# Nanobody substitutions against a CUB domain-containing protein

This site on a CUB domain-containing protein posed a mixed chemical problem. Its strands displayed isoleucines and a tryptophan beside glutamates, so a binder had to cover nonpolar surface without leaving nearby polar groups short of partners. All structures and binding outcomes here were predicted by computation, and none came from an assay.

Target sequence: MAEWQAECGASVTGTQGVLLSPNYPANYSNYHECIYSIQSQPGKGVQLRARTFNLAPGDQLKVYDGHNNSARLLGTFSQSEMLGRSLNSTSSALWLEFITDAENTSKGFELFYSSESKL

Starting nanobody: QVQLVESGGGLVQAGGSLRLSCAASGFLDYVISMAWYRQAPGKEREWVAAIFILSKKIRYADSVKGRFTISRDNAKNTVYLQMNSLKPEDTAVYYCNVRDFNLGVGQGRYWGQGTQVTVSA

Co-folded model of the target and the binder:
Amino acid sequence: MAEWQAECGASVTGTQGVLLSPNYPANYSNYHECIYSIQSQPGKGVQLRARTFNLAPGDQLKVYDGHNNSARLLGTFSQSEMLGRSLNSTSSALWLEFITDAENTSKGFELFYSSESKL
Amino acid sequence: QVQLVESGGGLVQAGGSLRLSCAASGFLDYVISMAWYRQAPGKEREWVAAIFILSKKIRYADSVKGRFTISRDNAKNTVYLQMNSLKPEDTAVYYCNVRDFNLGVGQGRYWGQGTQVTVSA
């Protein structure tokens, strides 16, 4: 009937930190579209790793290497697909889009980011 | 500061049509969704229609499917609700809702003041 999206997303800077899905550690909600922006220091990249990553099928996290969704897409992740991966930007920023559909939710994610020297 | 202004409400006979507009003033950074809600007296506010920008999906409440159409003008940050085949049950204050994302702040959420729609038998 009524649809309500909780507050979500984040715009963060600094050397390291954590990003959480909505309601974490409780399940996230349906019909969410959340943006996360991570900016490192000039001349440094961003490394992103998941401590928890559990999305329902049909829900996804897109990770872009840059400051918006016109940047290169590094990957689209669902279910547990981001566990054990390390994503590294070639720019000084990562842009994340978390999109949930009408069905099933799950625990979501706890992501760690850090500024890294570029290769 | 973002402000939303609804217009186009009024009194109309059942079976008639109205077109609501919601114009945003101020700067919206990355728009995430544009939506219409309504609230009848003594009831909770309910969702009517929404445009989800990231997924490019448009959704309608079951009670209005086939009768209402949501649309937007990207150039002017304006969202519309075309309401056809109106019924007395559609009588409510209609509210515009916009969500965006702002660097340094995060997600923003804005509501208009509402516009009254009254459908007489």

Numbering is sequential along each chain and follows no antibody scheme. A script chose the substitutions, always in the binder, and each variant was compared with the working design, the best so far.

## Round 1

For the variant with Ser55 to Asp and Gly106 to Phe, binding probably deteriorated sharply. In CDR2, Ser55 had hydrogen-bonded to target Glu33 through both backbone and side chain, while CDR3's Gly106 only grazed target Ser11. The variant had no reliable pose, perhaps because aspartate repelled that glutamate.

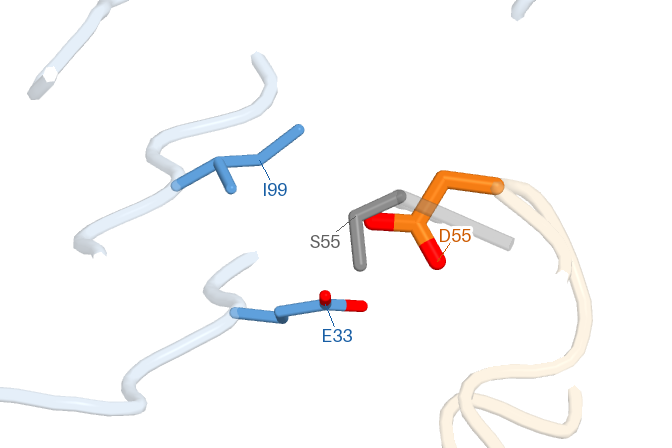
Ser55 to Asp, overlaid on the earlier pose near target Glu33 and Ile99, with the old side chain gray, the new orange and target residues blue. Here and below, any dashes link polar atoms that lie close in one sampled model; only those that persist from model to model count as bonds in the text.

## Round 2

Following Phe52 to Tyr, Ile53 to Gly and Gln107 to Pro, the complex was predicted to be far less stable. No convincing arrangement emerged. Phe52 had rested against target Glu33, and Gln107 had hydrogen-bonded to the backbone of target Cys8. Proline cannot supply that bond, although the CDR2 changes may also have mattered.

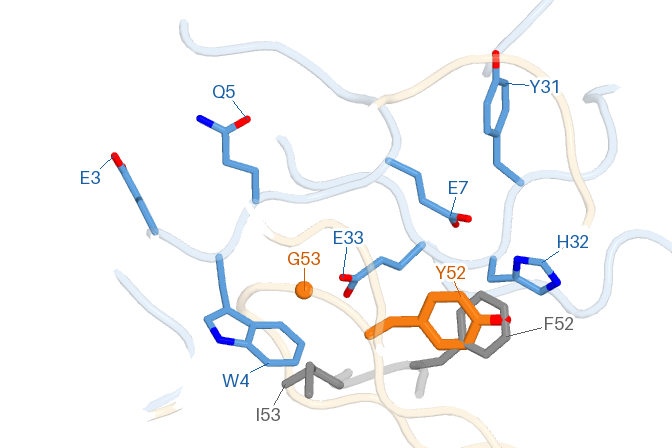
Phe52 to Tyr and Ile53 to Gly near target Trp4, Tyr31 and Glu33.

## Round 3

Ser55 to His, Phe101 to Leu and Asn102 to Arg were together strongly unfavorable for predicted binding. In CDR3, Phe101 had covered target Ala10, Ser11, Ile35, Ser37 and Trp95. A smaller leucine and the missing serine hydroxyl could each explain why the variant could not be placed confidently.

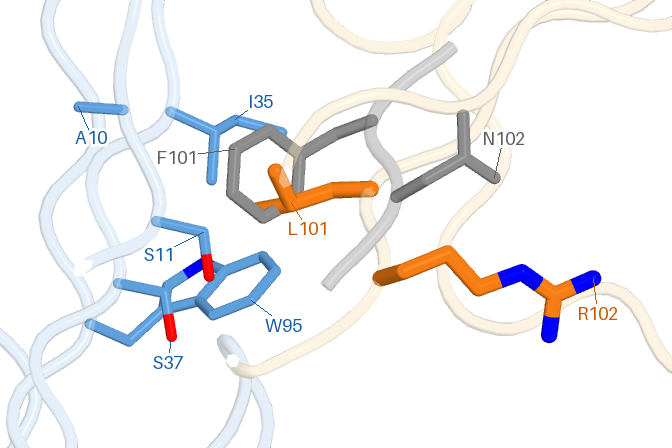
Phe101 to Leu and Asn102 to Arg near target Ser11, Ile35 and Trp95.

## Round 4

With Leu54 to Phe, Ser55 to Leu and Leu103 to Ile, binding probably weakened greatly. Leu54 had fitted against target Glu33, Glu97 and Ile99. The new pose was uncertain, but two bulkier CDR2 side chains may have crowded this patch.

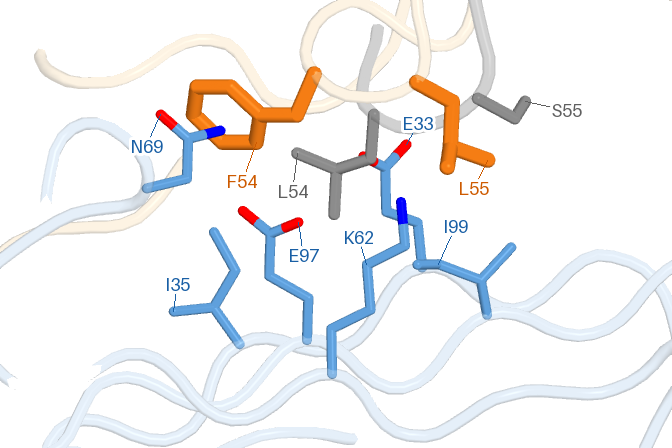
Leu54 to Phe and Ser55 to Leu near target Glu33, Glu97 and Ile99.

## Round 5

Following Ile53 to Gly and Gly108 to Ser, the modelled complex was more stable. Ile53 had scarcely reached target Glu33, whereas Gly53 made a backbone hydrogen bond to it, possibly because glycine let CDR2 bend closer. Binder Leu54 gained contact with target Ile35, while binder Gln107 lost its bond to target Cys8. Position 108 had no steady contact before or after. Both substitutions entered the working design.

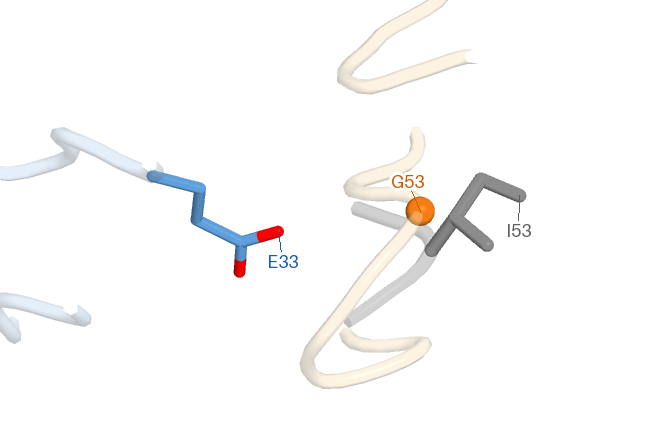
Ile53 to Gly beside target Glu33.

## Round 6

Ser55 to Tyr, Gly104 to Val and Gly106 to Tyr were computed to be highly unfavorable for binding. Gly104's backbone had hydrogen-bonded to target Ser11, and Ser55 to target Glu33. Added bulk may have disturbed both loops, though no dependable pose showed how.

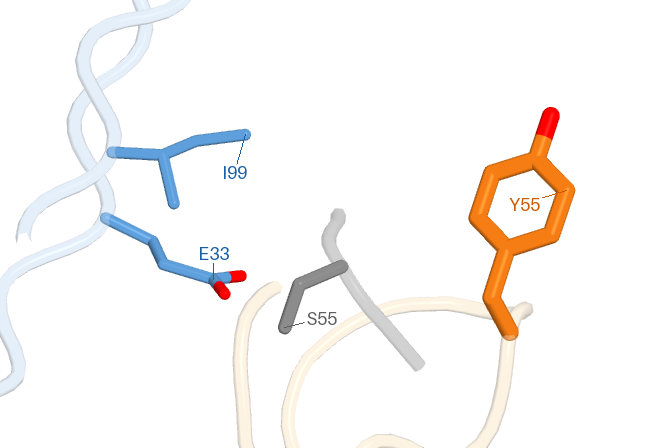
Ser55 to Tyr, overlaid on the earlier pose near target Glu33 and Ile99.

## Round 7

For the variant with Ser55 to Gly and Arg99 to Leu, binding probably fell steeply. CDR3's Arg99 had lain against target Gln5 and hydrogen-bonded to the backbone of target Ala6. Neither replacement offered a side-chain hydrogen bond, which may explain why the binder found no clear position.

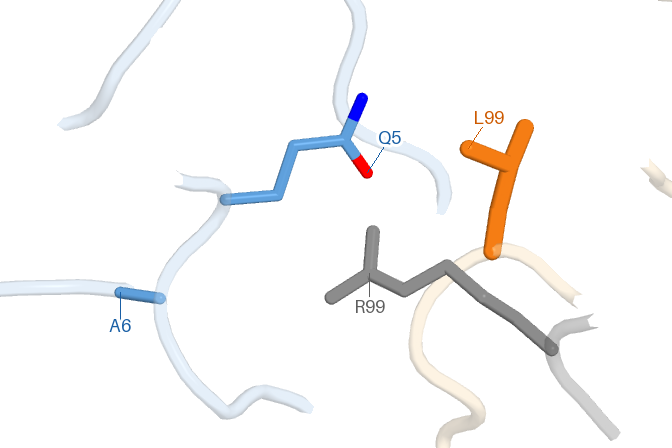
Arg99 to Leu, overlaid on the earlier pose near target Gln5 and Ala6.

## Round 8

After Tyr30 to Phe and Ser55 to Gly, the predicted complex was much less stable. Its geometry was unresolved. Phenylalanine retained the CDR1 ring that had met target Trp95, so losing serine's bond to target Glu33 seemed the likelier cause.

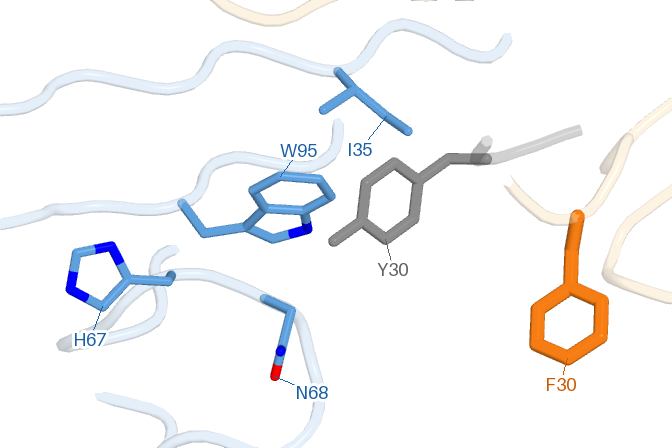
Tyr30 to Phe, overlaid on the earlier pose near target Asn68 and Trp95.

## Round 9

Leu54 to Asp, Arg99 to Leu and Gly106 to Leu were very unfavorable for modelled binding. Leu54 had touched target Ile35 and Ile99 along with Glu33 and Glu97. Aspartate would be expected to suit neither the nonpolar pair nor the acidic one, but no trustworthy pose confirmed this.

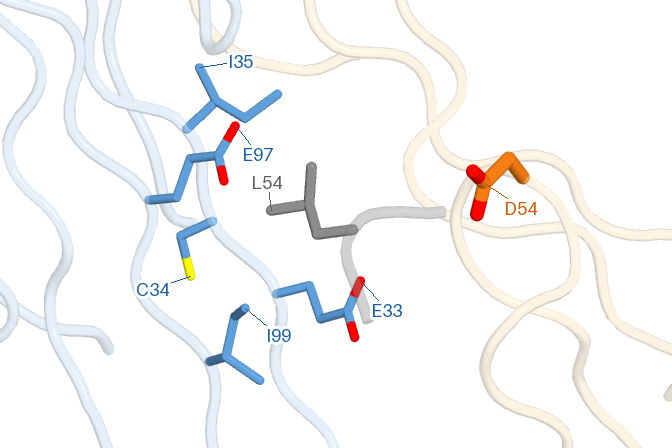
Leu54 to Asp, overlaid on the earlier pose near target Glu33, Ile35, Glu97 and Ile99.

## Round 10

With Tyr30 to Leu, Ser55 to Thr and Gly106 to Tyr, binding probably deteriorated severely. The new contacts could not be assigned. Threonine kept a hydroxyl, but its methyl may have fitted poorly beside target Glu33. Removing the ring against target Trp95 or enlarging position 106 could equally have contributed.

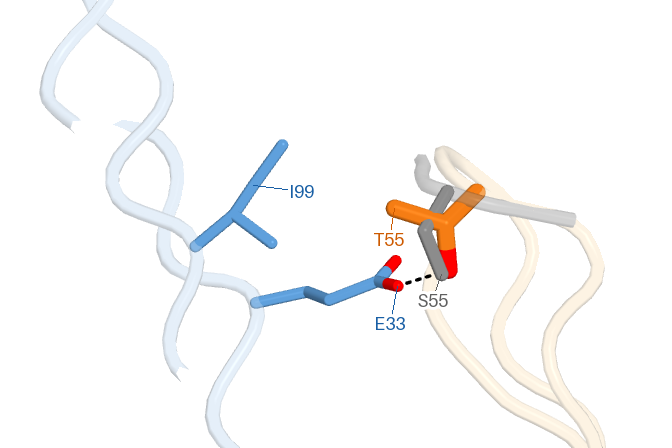
Ser55 to Thr near target Glu33 and Ile99.

## Round 11

Following Phe101 to Tyr and Gln107 to Leu, the computed complex was far less stable. Gln107 had only brushed the target, whereas Phe101 had sat against target Ile35, Trp95 and their neighbors. Burying a hydroxyl there may have been costly, though the pose was too uncertain to tell.

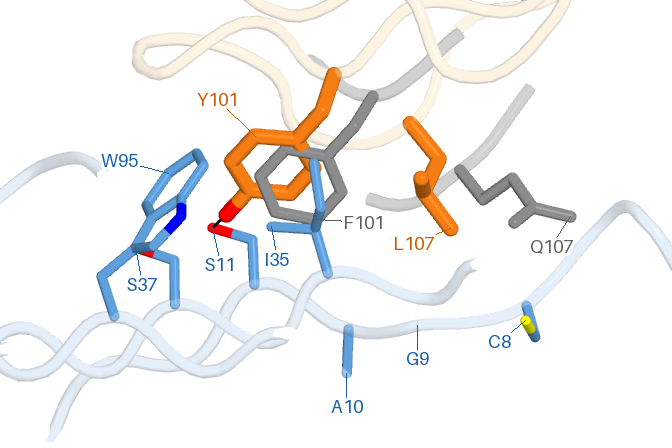
Phe101 to Tyr and Gln107 to Leu near target Cys8, Ile35 and Trp95.

## Round 12

Phe52 to Tyr, Arg59 to Ile and Gly104 to Thr were unfavorable for predicted binding. Tyr52 added a hydrogen bond to the backbone of target Tyr31, and Ile59 still touched that residue. Thr104 lost glycine's bond to target Ser11, which passed to binder Leu103's backbone, and binder Gly53 lost its bond to target Glu33. These shifts apparently outweighed the gain.

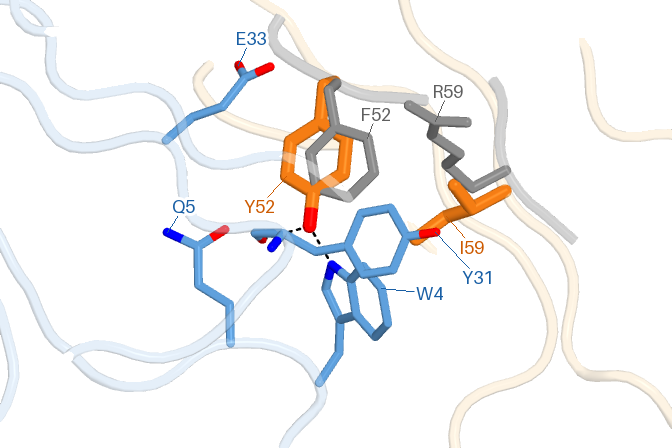
Phe52 to Tyr and Arg59 to Ile near target Tyr31 and Glu33.

## Round 13

For the variant with Arg99 to Asn and Phe101 to Leu, binding probably worsened greatly. No credible pose remained. Asparagine was perhaps too short to reach target Ala6 as arginine had, and leucine probably covered the strands around target Ile35 less fully than a flat ring.

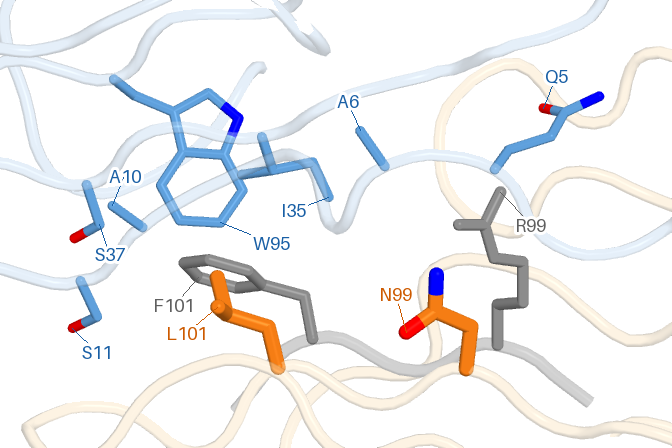
Arg99 to Asn and Phe101 to Leu near target Gln5, Ala6, Ile35 and Trp95.

## Round 14

After Leu54 to Ile and Ser55 to Arg, the modelled complex was much less stable. Ile54 kept leucine's contacts. Arg55 kept the backbone bond to target Glu33 but traded the side-chain bond for one to target Thr100's backbone. Binder Gly53 also lost its Glu33 bond. New bonds from binder Tyr30 and Gln107 to target Asn69 and Cys8, respectively, seemingly could not compensate.

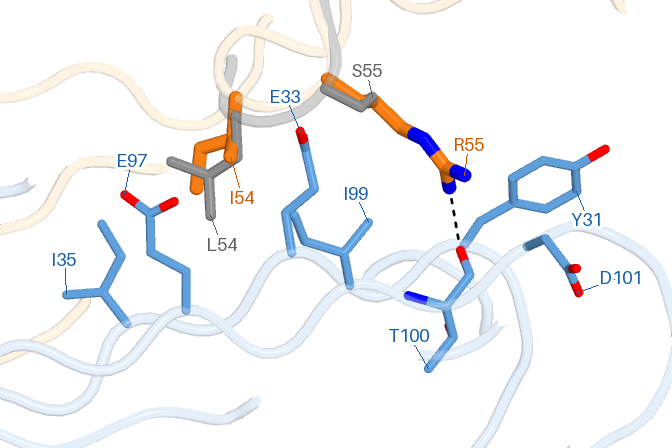
Leu54 to Ile and Ser55 to Arg near target Glu33, Ile99 and Thr100.

## Round 15

Tyr30 to Phe, Arg99 to Asn and Leu103 to Ile were favorable for predicted binding. Phe30 stayed against target Trp95, and Ile103 settled onto target Gln39 and Trp95, which leucine had only skimmed. Asn99 kept contact with target Gln5 but lacked arginine's bond to Ala6. Binder Gln107, perhaps given room by the shorter side chain, gained hydrogen bonds to target Gln5 and the backbones of Ala6 and Cys8. All three substitutions entered the working design, their separate contributions unknown.

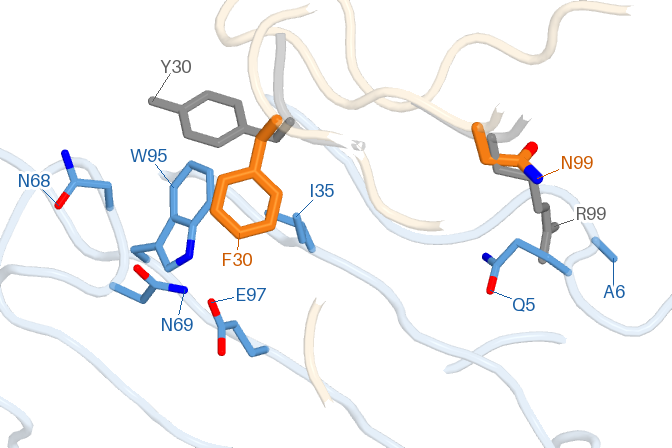
Tyr30 to Phe and Arg99 to Asn near target Gln5, Ala6 and Trp95.

## Round 16

With Phe52 to Tyr, Asn99 to Arg and Gly104 to Leu, binding probably deteriorated. Tyr52 lost contact with target Trp4, Arg99 left target Gln5 for the backbone of Glu33, and the bond to target Ser11 moved from position 104 to 103. Binder Gly53 and Gln107 lost bonds to target Glu33 and Gln5, respectively, and binder Ile103 left target Trp95. A new hydrogen bond and salt bridge to target Glu7 apparently fell short of repaying these losses.

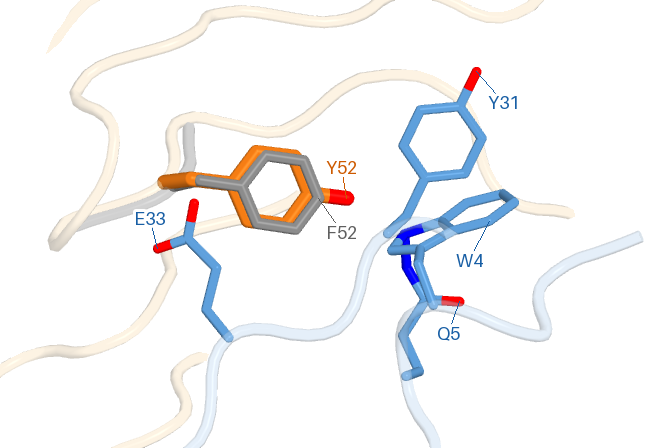
Phe52 to Tyr near target Trp4, Tyr31 and Glu33.

## What the target wanted from a binder

The best design came from round 15 and was predicted to bind far better than the start. It carried Tyr30 to Phe, Ile53 to Gly, Arg99 to Asn, Leu103 to Ile and Gly108 to Ser.

Final sequence: QVQLVESGGGLVQAGGSLRLSCAASGFLDFVISMAWYRQAPGKEREWVAAIFGLSKKIRYADSVKGRFTISRDNAKNTVYLQMNSLKPEDTAVYYCNVNDFNIGVGQSRYWGQGTQVTVSA

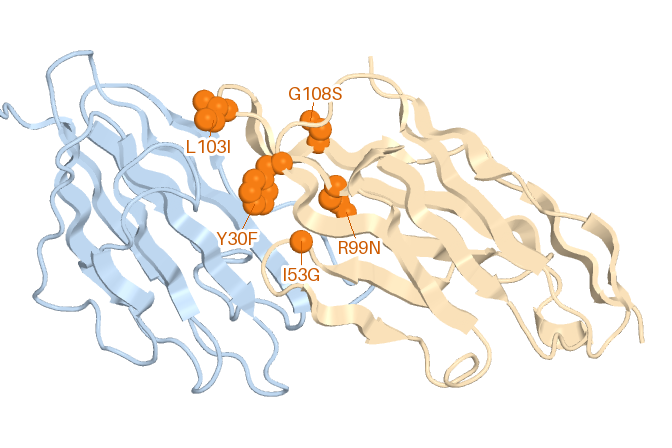
The final complex, with the target pale blue, the binder pale orange and side chains that differ from the start as orange spheres.

The predictions favored a CDR2 that surrounded target Glu33 with hydrogen bonds, using flexible Gly53, aliphatic Leu54 and small, polar Ser55. They favored nonpolar cover around target Trp95 from binder Phe30, Phe101 and Ile103. Toward the target's N-terminus, they favored Gly104 for its backbone bond and the amides of Asn99 and Gln107.

The changes to avoid were replacing Ser55, putting leucine or tyrosine at 101, adding a hydroxyl to Phe52, and enlarging Gly104 or Gly106. Every variant with one of these had weaker predicted binding, although none was tested alone. Combinations mattered, since four of the five retained substitutions also appeared in variants that fared far worse.